# Reading the interface of a minibinder for ketosteroid isomerase

The target is a ketosteroid isomerase from Actinomycetes, possibly a single domain of the full protein. Its site for the binder consists mostly of β-strands and neighbouring loops, with a mix of aromatic, aliphatic and polar side chains.

Target sequence: MQDITIRDWFESWRQLIVDVDYDKARTMFAPDVVGFGTYMRLVRGIDELENEQWRSIWGRIAEFRFDLDSMVTGTSDDKLTGWGLCLWTSTGYAENGTPFERPGRSTVLLTRSDVDQPWQAIHTHLSLVPGTPPRTFGPPPAG

The binder has 65 residues and meets the site with its first and third helices.

Starting sequence: GESFFEEFLRSYFRLFDIDEDESFDALSGLPSFREAIAALVAYDDYRYQYGDDISFSEFLRRYFR

Computed backbone of the complex, before any changes:
Amino acid sequence: MQDITIRDWFESWRQLIVDVDYDKARTMFAPDVVGFGTYMRLVRGIDELENEQWRSIWGRIAEFRFDLDSMVTGTSDDKLTGWGLCLWTSTGYAENGTPFERPGRSTVLLTRSDVDQPWQAIHTHLSLVPGTPPRTFGPPPAG
Amino acid sequence: GESFFEEFLRSYFRLFDIDEDESFDALSGLPSFREAIAALVAYDDYRYQYGDDISFSEFLRRYFR
Repeated sequence: MQDITIRDWFESWRQLIVDVDYDKARTMFAPDVVGFGTYMRLVRGIDELENEQWRSIWGRIAEFRFDLDSMVTGTSDDKLTGWGLCLWTSTGYAENGTPFERPGRSTVLLTRSDVDQPWQAIHTHLSLVPGTPPRTFGPPPAG
Repeated sequence: GESFFEEFLRSYFRLFDIDEDESFDALSGLPSFREAIAALVAYDDYRYQYGDDISFSEFLRRYFR
């Protein structure tokens, strides 16, 4: 019996962030997911999470990556509820186009219907390391 | 041993550079895991805005119910 790991969920999510693939990313989250970000209000539901958080960030950063050596995970005794914590970083861009390091911490709570089913996130918090500029404007236009 | 939620909180404290002993004590006064998460998110926002000038237990006393 395969045991799909929380680490696998994080690695899949990283790829979708890099690809800016909102449609596939939605399938990794419960419809009623609750999300937080630095200075972002609480978002309720996958539509708000995508529209209020993901679309304001994913296309405006570069080189998003998790520090997998920092990852810690845990599961309930029945293995149907779990959590993951992991450091991450990326490149953000000031309004004038100047790049800056954009590091953070992530917490994710997950559920799944059975051990052979994919995890779905029910809670996320992506927190910028203090001192990181809160806004990112994306890389400057080519040319 | 340690419960599923206690293991999460300990790992959170380590990752977010929060003192474990005082913070477990401070959280014991909150009625639910949901309130614990809300308090941790609020403290993270506080430290992002104002820096690391007070502990989590002091933050709870001053600002969180």

All structures and binding effects here come from computation, and none has been measured. Each candidate makes one or two swaps in the incumbent, the best binder so far.

## F16A and I37L

The binder's Phe16, in helix 1, rests against target Arg105, while its Ile37, in helix 3, grazes target His123. Does making them alanine and leucine leave binding unchanged?

No, predicted binding drops sharply, and the starting design stays. The candidate has no reliable placement on the target, so contacts cannot tell us which swap is responsible.

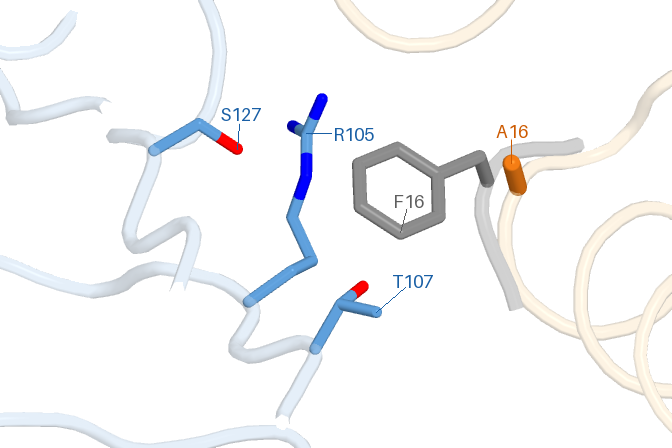
F16A beside target Arg105, Thr107 and Ser127, with the old side chain gray, the new one orange and target residues blue. Dashes in these pictures mark polar contacts in a single prediction; the text goes by what most predictions agree on, which may be fewer bonds.

## F4W and L15S

In helix 1, Phe4 lies against target Thr75, Ser76, Thr81, Gly82 and Trp83, and Leu15 covers target Leu85, Cys86, Leu87 and Arg105. Do tryptophan at 4 and serine at 15 weaken or strengthen binding?

They weaken it greatly in the prediction, leaving no dependable pose, and both are dropped. Tryptophan may crowd its patch, or serine may give up needed hydrophobic contact.

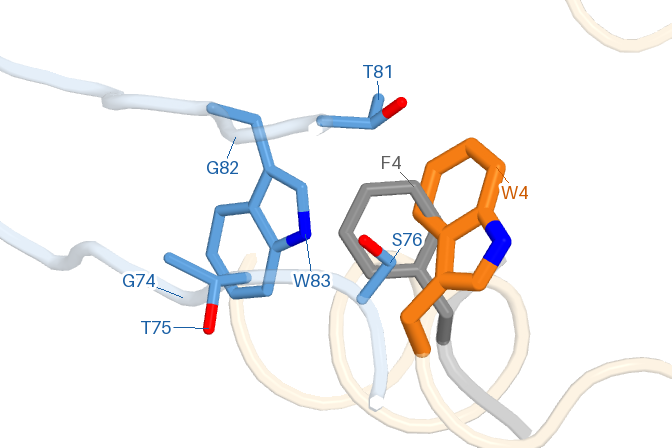
F4W with target Thr75, Ser76, Thr81, Gly82 and Trp83.

## F16Q and F33H

Glutamine replaces binder Phe16, the neighbour of target Arg105, and histidine replaces Phe33 of helix 3, which just reaches target Leu109. What verdict would you give this pair?

Strongly unfavourable: computed binding falls far, the pose becomes uncertain, and the incumbent stands. Both swaps put polar groups where nonpolar rings were, but their effects cannot be separated.

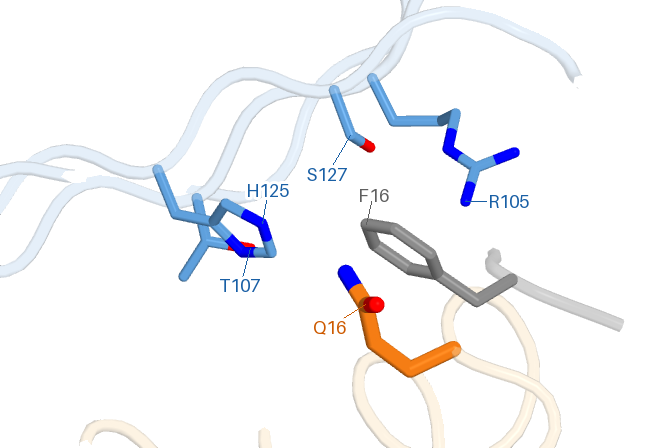
F16Q with target Arg105, Thr107, His125 and Ser127.

## Y12E

Tyr12, in the binder's first helix, leans on target Leu85. Could glutamate here weaken the interaction?

Yes, it is predicted to weaken it severely, with no convincing bound arrangement, so tyrosine stays. A plausible reason is that the swap removes a broad ring and brings a charge, which prefers water, next to a hydrophobic side chain.

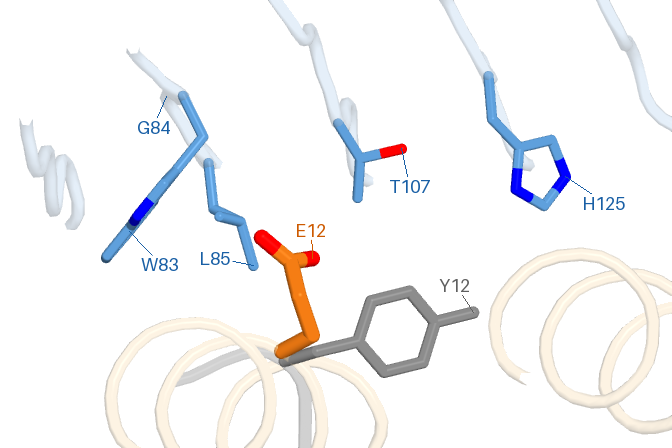
Y12E laid onto the earlier design's pose, with target Trp83, Leu85, Thr107 and His125.

## L15F

Binder Leu15 sits over target Leu85, Cys86, Leu87 and Arg105. Is binding impaired when it becomes phenylalanine?

Not at all; predicted binding is enhanced, and this candidate becomes the incumbent. Phe15 meets the same residues, although binder Phe8 loses touch with target Leu85 and binder Ser11 with target Val72. The larger, flat ring probably covers the leucines and the arginine's hydrocarbon stem more fully.

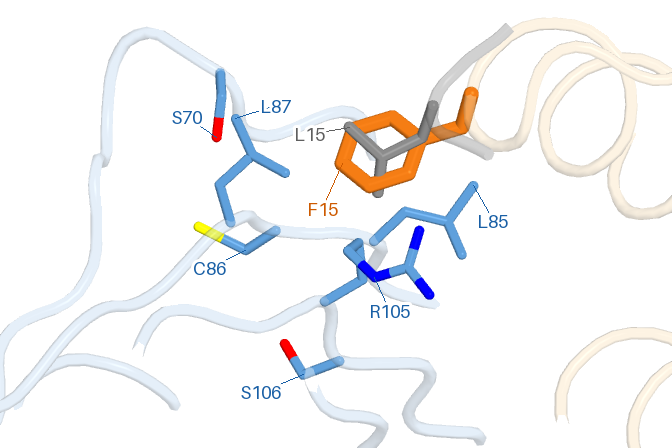
L15F with target Leu85, Cys86, Leu87 and Arg105.

## D44L

Asp44, in helix 3, forms a salt bridge with target Arg105, hydrogen-bonds to target Ser127 and touches target His125. Does leucine in its place leave binding unchanged?

No, modelled binding goes down steeply, and the binder can no longer be placed with confidence. Aspartate is kept. Leucine has a roughly similar shape but no charge or side-chain hydrogen bonding, which suggests that the polar interactions are what matter here.

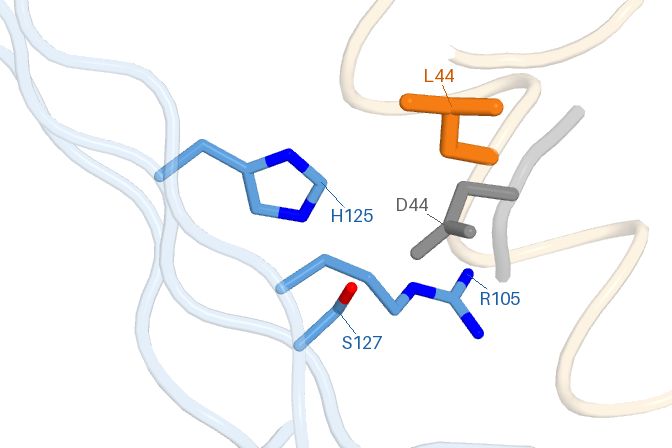
D44L with target Arg105, His125 and Ser127.

## F15Y and F16Y

Binder Phe15 covers the target's Leu85 to Leu87 stretch, and both it and binder Phe16 touch target Arg105. Does adding a hydroxyl to each ring weaken or strengthen binding?

It weakens predicted binding, and the phenylalanines remain. Tyr15 hydrogen-bonds to the backbone of target Ser70 and reaches target Val72, but leaves Arg105. Tyr16 stays on Arg105 and hydrogen-bonds to target Thr107. Contacts also appear elsewhere, so added contact alone is a poor guide. Perhaps the new bonds fail to repay the cost of taking the hydroxyls out of water.

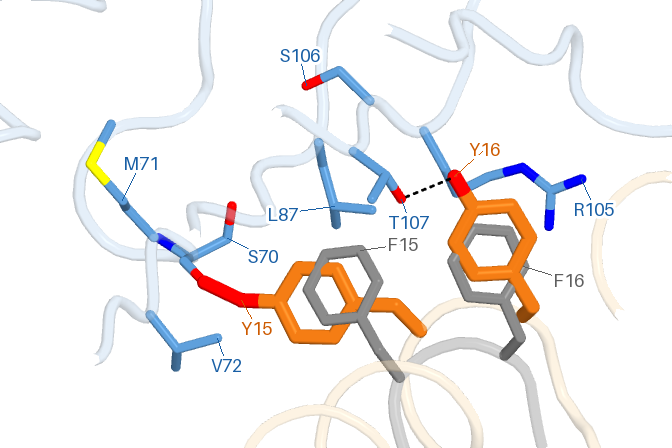
F15Y and F16Y with target Ser70, Val72, Leu87, Arg105 and Thr107.

## S11A and F33W

Ser11 of helix 1 lies against target Trp83, and Phe33 of helix 3 only brushes target Leu109. How would you judge alanine at 11 with tryptophan at 33?

Favourably, since computed binding goes up, and both swaps join the incumbent. Ala11 keeps the Trp83 contact, while Trp33 settles onto Leu109. Binder Tyr12 and Ile37 now meet target Thr107 and His123 respectively, and binder Glu7 eases off Trp83. Alanine suits a helix and a nonpolar neighbour, and tryptophan has the longer reach, so either swap or both could be helping.

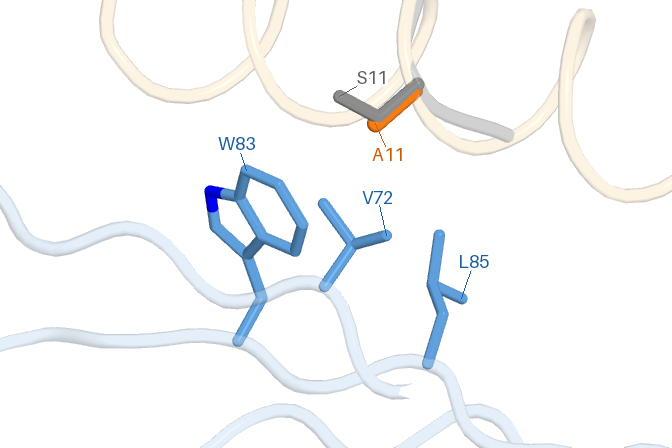
S11A with target Val72, Trp83 and Leu85.

## V41S

Val41, in helix 3, nestles against target Phe36 and His125. Could serine here weaken the interaction?

Unlikely; predicted binding stays similar, and the incumbent keeps valine. Ser41 retains both neighbours and adds a hydrogen bond to His125. Other contacts form along the helix, including a hydrogen bond from binder Asp45 to the backbone of target Tyr39. These gains may just offset the loss of nonpolar bulk.

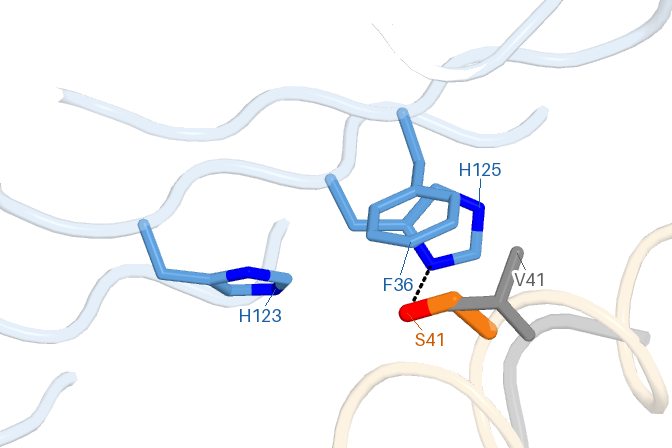
V41S with target Phe36, His123 and His125.

## A11L

Binder Ala11 sits against the target's Trp83. Is binding impaired by leucine at this position?

Yes, the prediction has it badly impaired, without a trustworthy pose, and alanine stays. Since both serine and alanine fit, the likely trouble is size: leucine may hold helix 1 away from the strands.

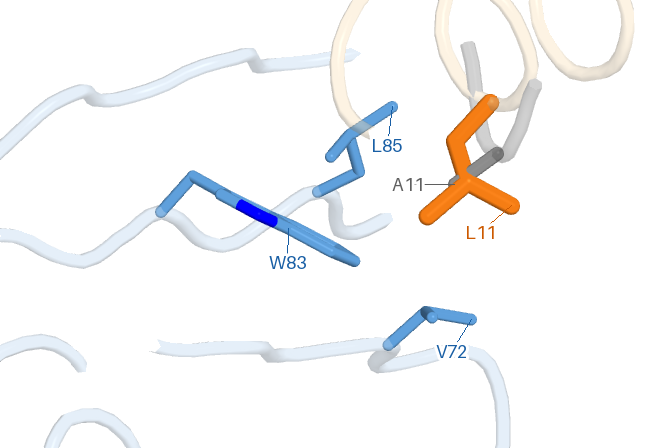
A11L with target Val72, Trp83 and Leu85.

## E7D and D44G

Glu7 of helix 1 now only skims target Trp83, whereas binder Asp44 engages target Arg105, His125 and Ser127. Does shortening the first to aspartate and the second to glycine leave binding unchanged?

No, expected binding is far lower, no pose is reliable, and neither swap is kept. Given D44L, losing the carboxylate at 44 is the leading suspect, although glycine may also loosen the helix and E7D may contribute.

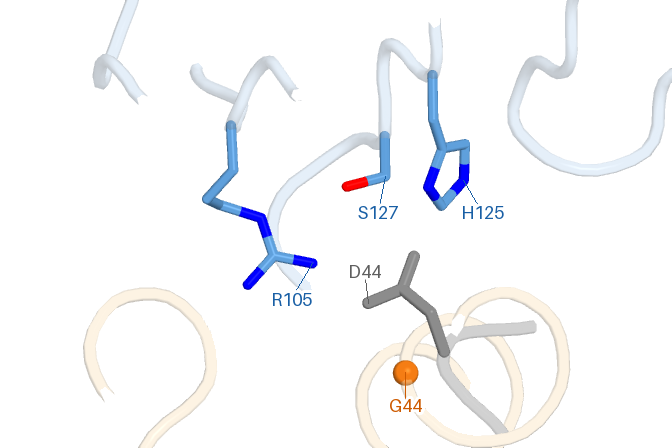
D44G laid onto the earlier design's pose, with target Arg105, His125 and Ser127.

## F16E

The ring of binder Phe16 lies along target Arg105. Does glutamate there weaken or strengthen binding?

Neither; modelled binding is about steady, and the incumbent is unchanged. Glu16 still lies against Arg105 and adds a salt bridge to it, so charge pairing seems able to stand in for the ring. Alanine and glutamine offer neither feature, which may bear on their earlier results, though each came with a second swap.

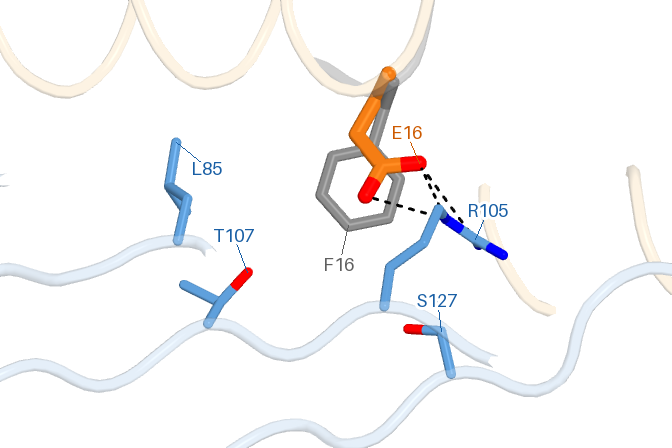
F16E with target Leu85, Arg105, Thr107 and Ser127.

## Y12S and R47I

Binder Tyr12 contacts target Thr107, and Arg47 of helix 3 has only a glancing contact with target Pro130. What verdict would you give serine at 12 with isoleucine at 47?

Unfavourable; predicted binding goes down, and the pair is set aside. Ser12 scarcely reaches target Leu85, and Ile47 stays at the fringe of Pro130. Binder Ile37 loses target His123, although binder Asp44 gains a hydrogen bond to target His125. The missing ring at 12 is the likelier cause, in keeping with Y12E.

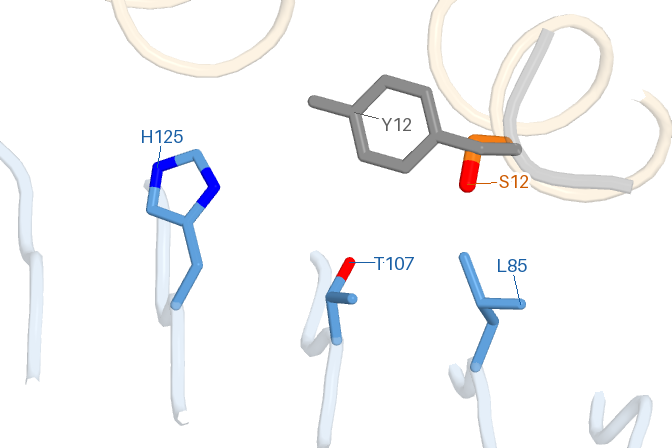
Y12S with target Leu85, Thr107 and His125.

## Y12F and F15V

This candidate takes the hydroxyl off binder Tyr12, beside target Thr107, and puts valine in place of binder Phe15, which spans target Leu85, Cys86, Leu87 and Arg105. Could that weaken the interaction?

Yes, by a wide margin in the prediction, so the incumbent holds. Phe12 shifts to target Leu85, and Val15 keeps Leu85 and Arg105 but falls short of Cys86 and Leu87. New contacts elsewhere on helix 1 do not compensate. Reduced coverage at 15 would fit the L15F result, though Y12F may share the blame.

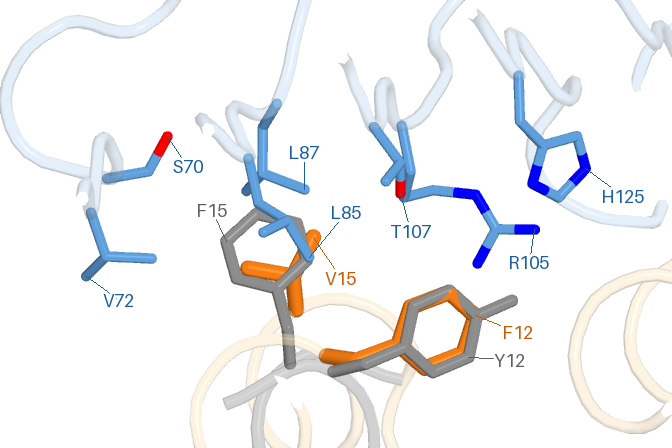
Y12F and F15V with target Leu85, Leu87, Arg105 and Thr107.

## I37L and V41T

On helix 3, Ile37 touches target His123, and Val41, a turn away, touches target Phe36 and His125. Is binding impaired by leucine at 37 and threonine at 41?

No, computed binding improves, and this candidate takes over as the incumbent. Leu37 reaches target Leu109 as well as His123, while Thr41 keeps valine's neighbours. Leucine's different branching may fit the surface better, and threonine offers valine's shape with a hydroxyl near a histidine. Neither can be credited alone.

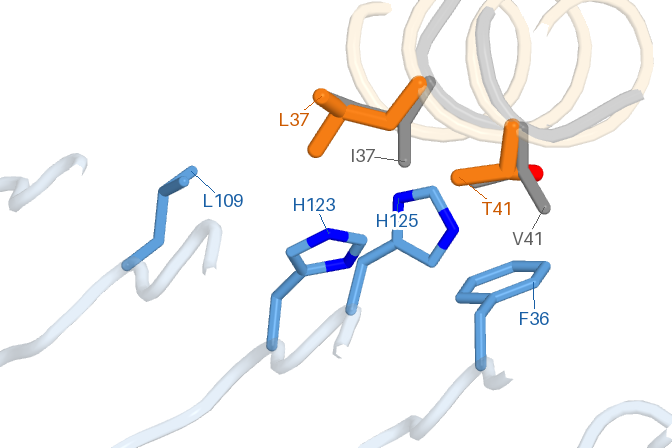
I37L and V41T with target Phe36, Leu109, His123 and His125.

## L30D

Leu30 lies in a binder loop and makes no lasting contact with the target. Does aspartate there leave binding unchanged?

No, predicted binding goes down, and leucine is retained. Asp30 has no steady partner on the target either, and binder Tyr48 even gains contact with target Pro134, so the contacts do not explain the loss. Leucine may support the binder's own fold.

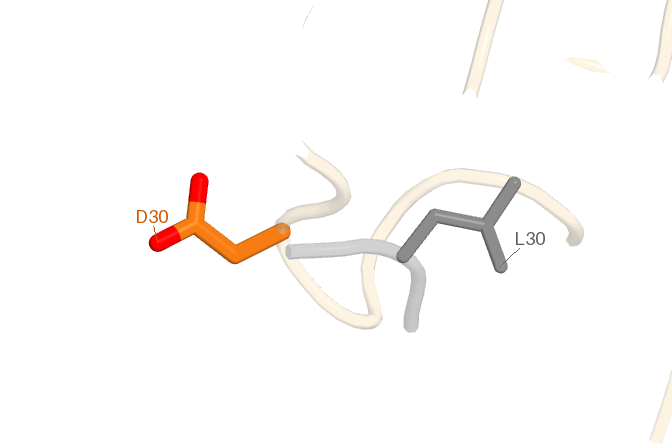
L30D with the old binder laid onto the new pose and no target residue near enough to draw.

## F4L and A11G

Binder Phe4 occupies the patch of target Thr75, Ser76, Thr81, Gly82 and Trp83, and binder Ala11 also touches Trp83. Do leucine at 4 and glycine at 11 weaken or strengthen binding?

They are predicted to weaken it greatly, leaving the pose unresolved, and both are discarded. Each trims nonpolar surface near target Trp83, and glycine may also destabilize helix 1.

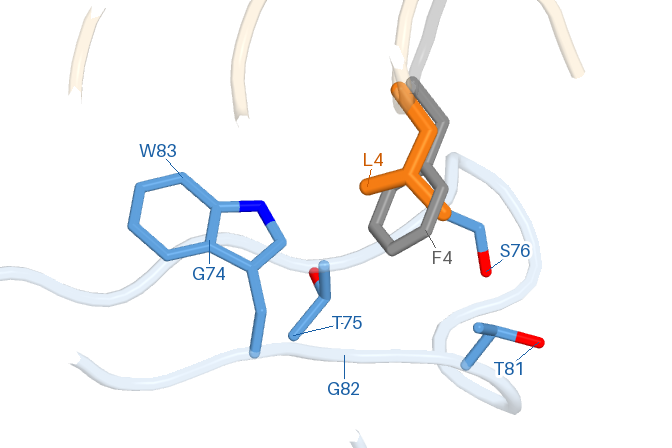
F4L with target Thr75, Ser76, Thr81, Gly82 and Trp83.

## The final design and what the target wants

The best design overall is the I37L and V41T candidate, which also carries L15F, S11A and F33W. Its predicted binding is far better than that of the starting design, and its interface is modelled with confidence.

Final sequence: GESFFEEFLRAYFRFFDIDEDESFDALSGLPSWREALAALTAYDDYRYQYGDDISFSEFLRRYFR

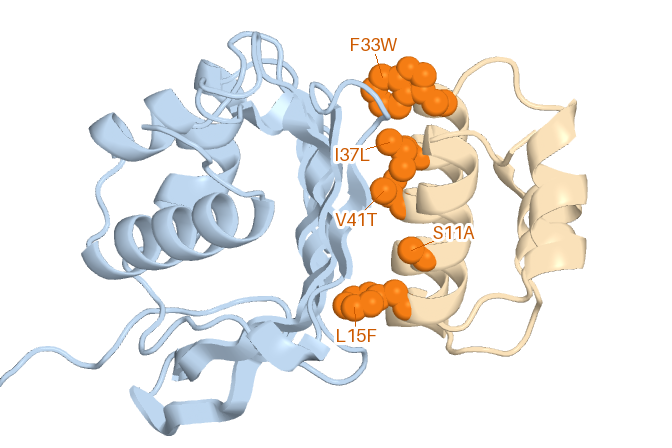
The final complex, with the target pale blue, the binder pale orange and side chains that differ from the start as orange spheres.

On helix 1, the predictions favour aromatic side chains around one small residue. Phe15 covers the target's Leu85 to Leu87 stretch, Tyr12 meets target Thr107, and Phe4 and Phe8 rest on target Trp83, though Phe4 is only ever swapped in pairs and Phe8 never. Position 11 should stay small, like alanine. Position 16 can face target Arg105 with either phenylalanine or glutamate.

On helix 3, they favour keeping Asp44 paired with target Arg105 and Ser127. Hydrophobic Trp33 and Leu37 cover target Leu109, and a compact residue at 41, polar or not, fits beside target Phe36 and His125. Binder Tyr48, never swapped, lies against target Thr38 and Leu128 to Pro130 and hydrogen-bonds to the backbone of target Thr132.

The predictions argue against bulk at binder position 11, losing the ring at 12, small side chains at 15, tyrosines at 15 and 16 together, and removing the carboxylate at 44. They also disfavour aspartate at 30, even though that position has no steady contact with the target.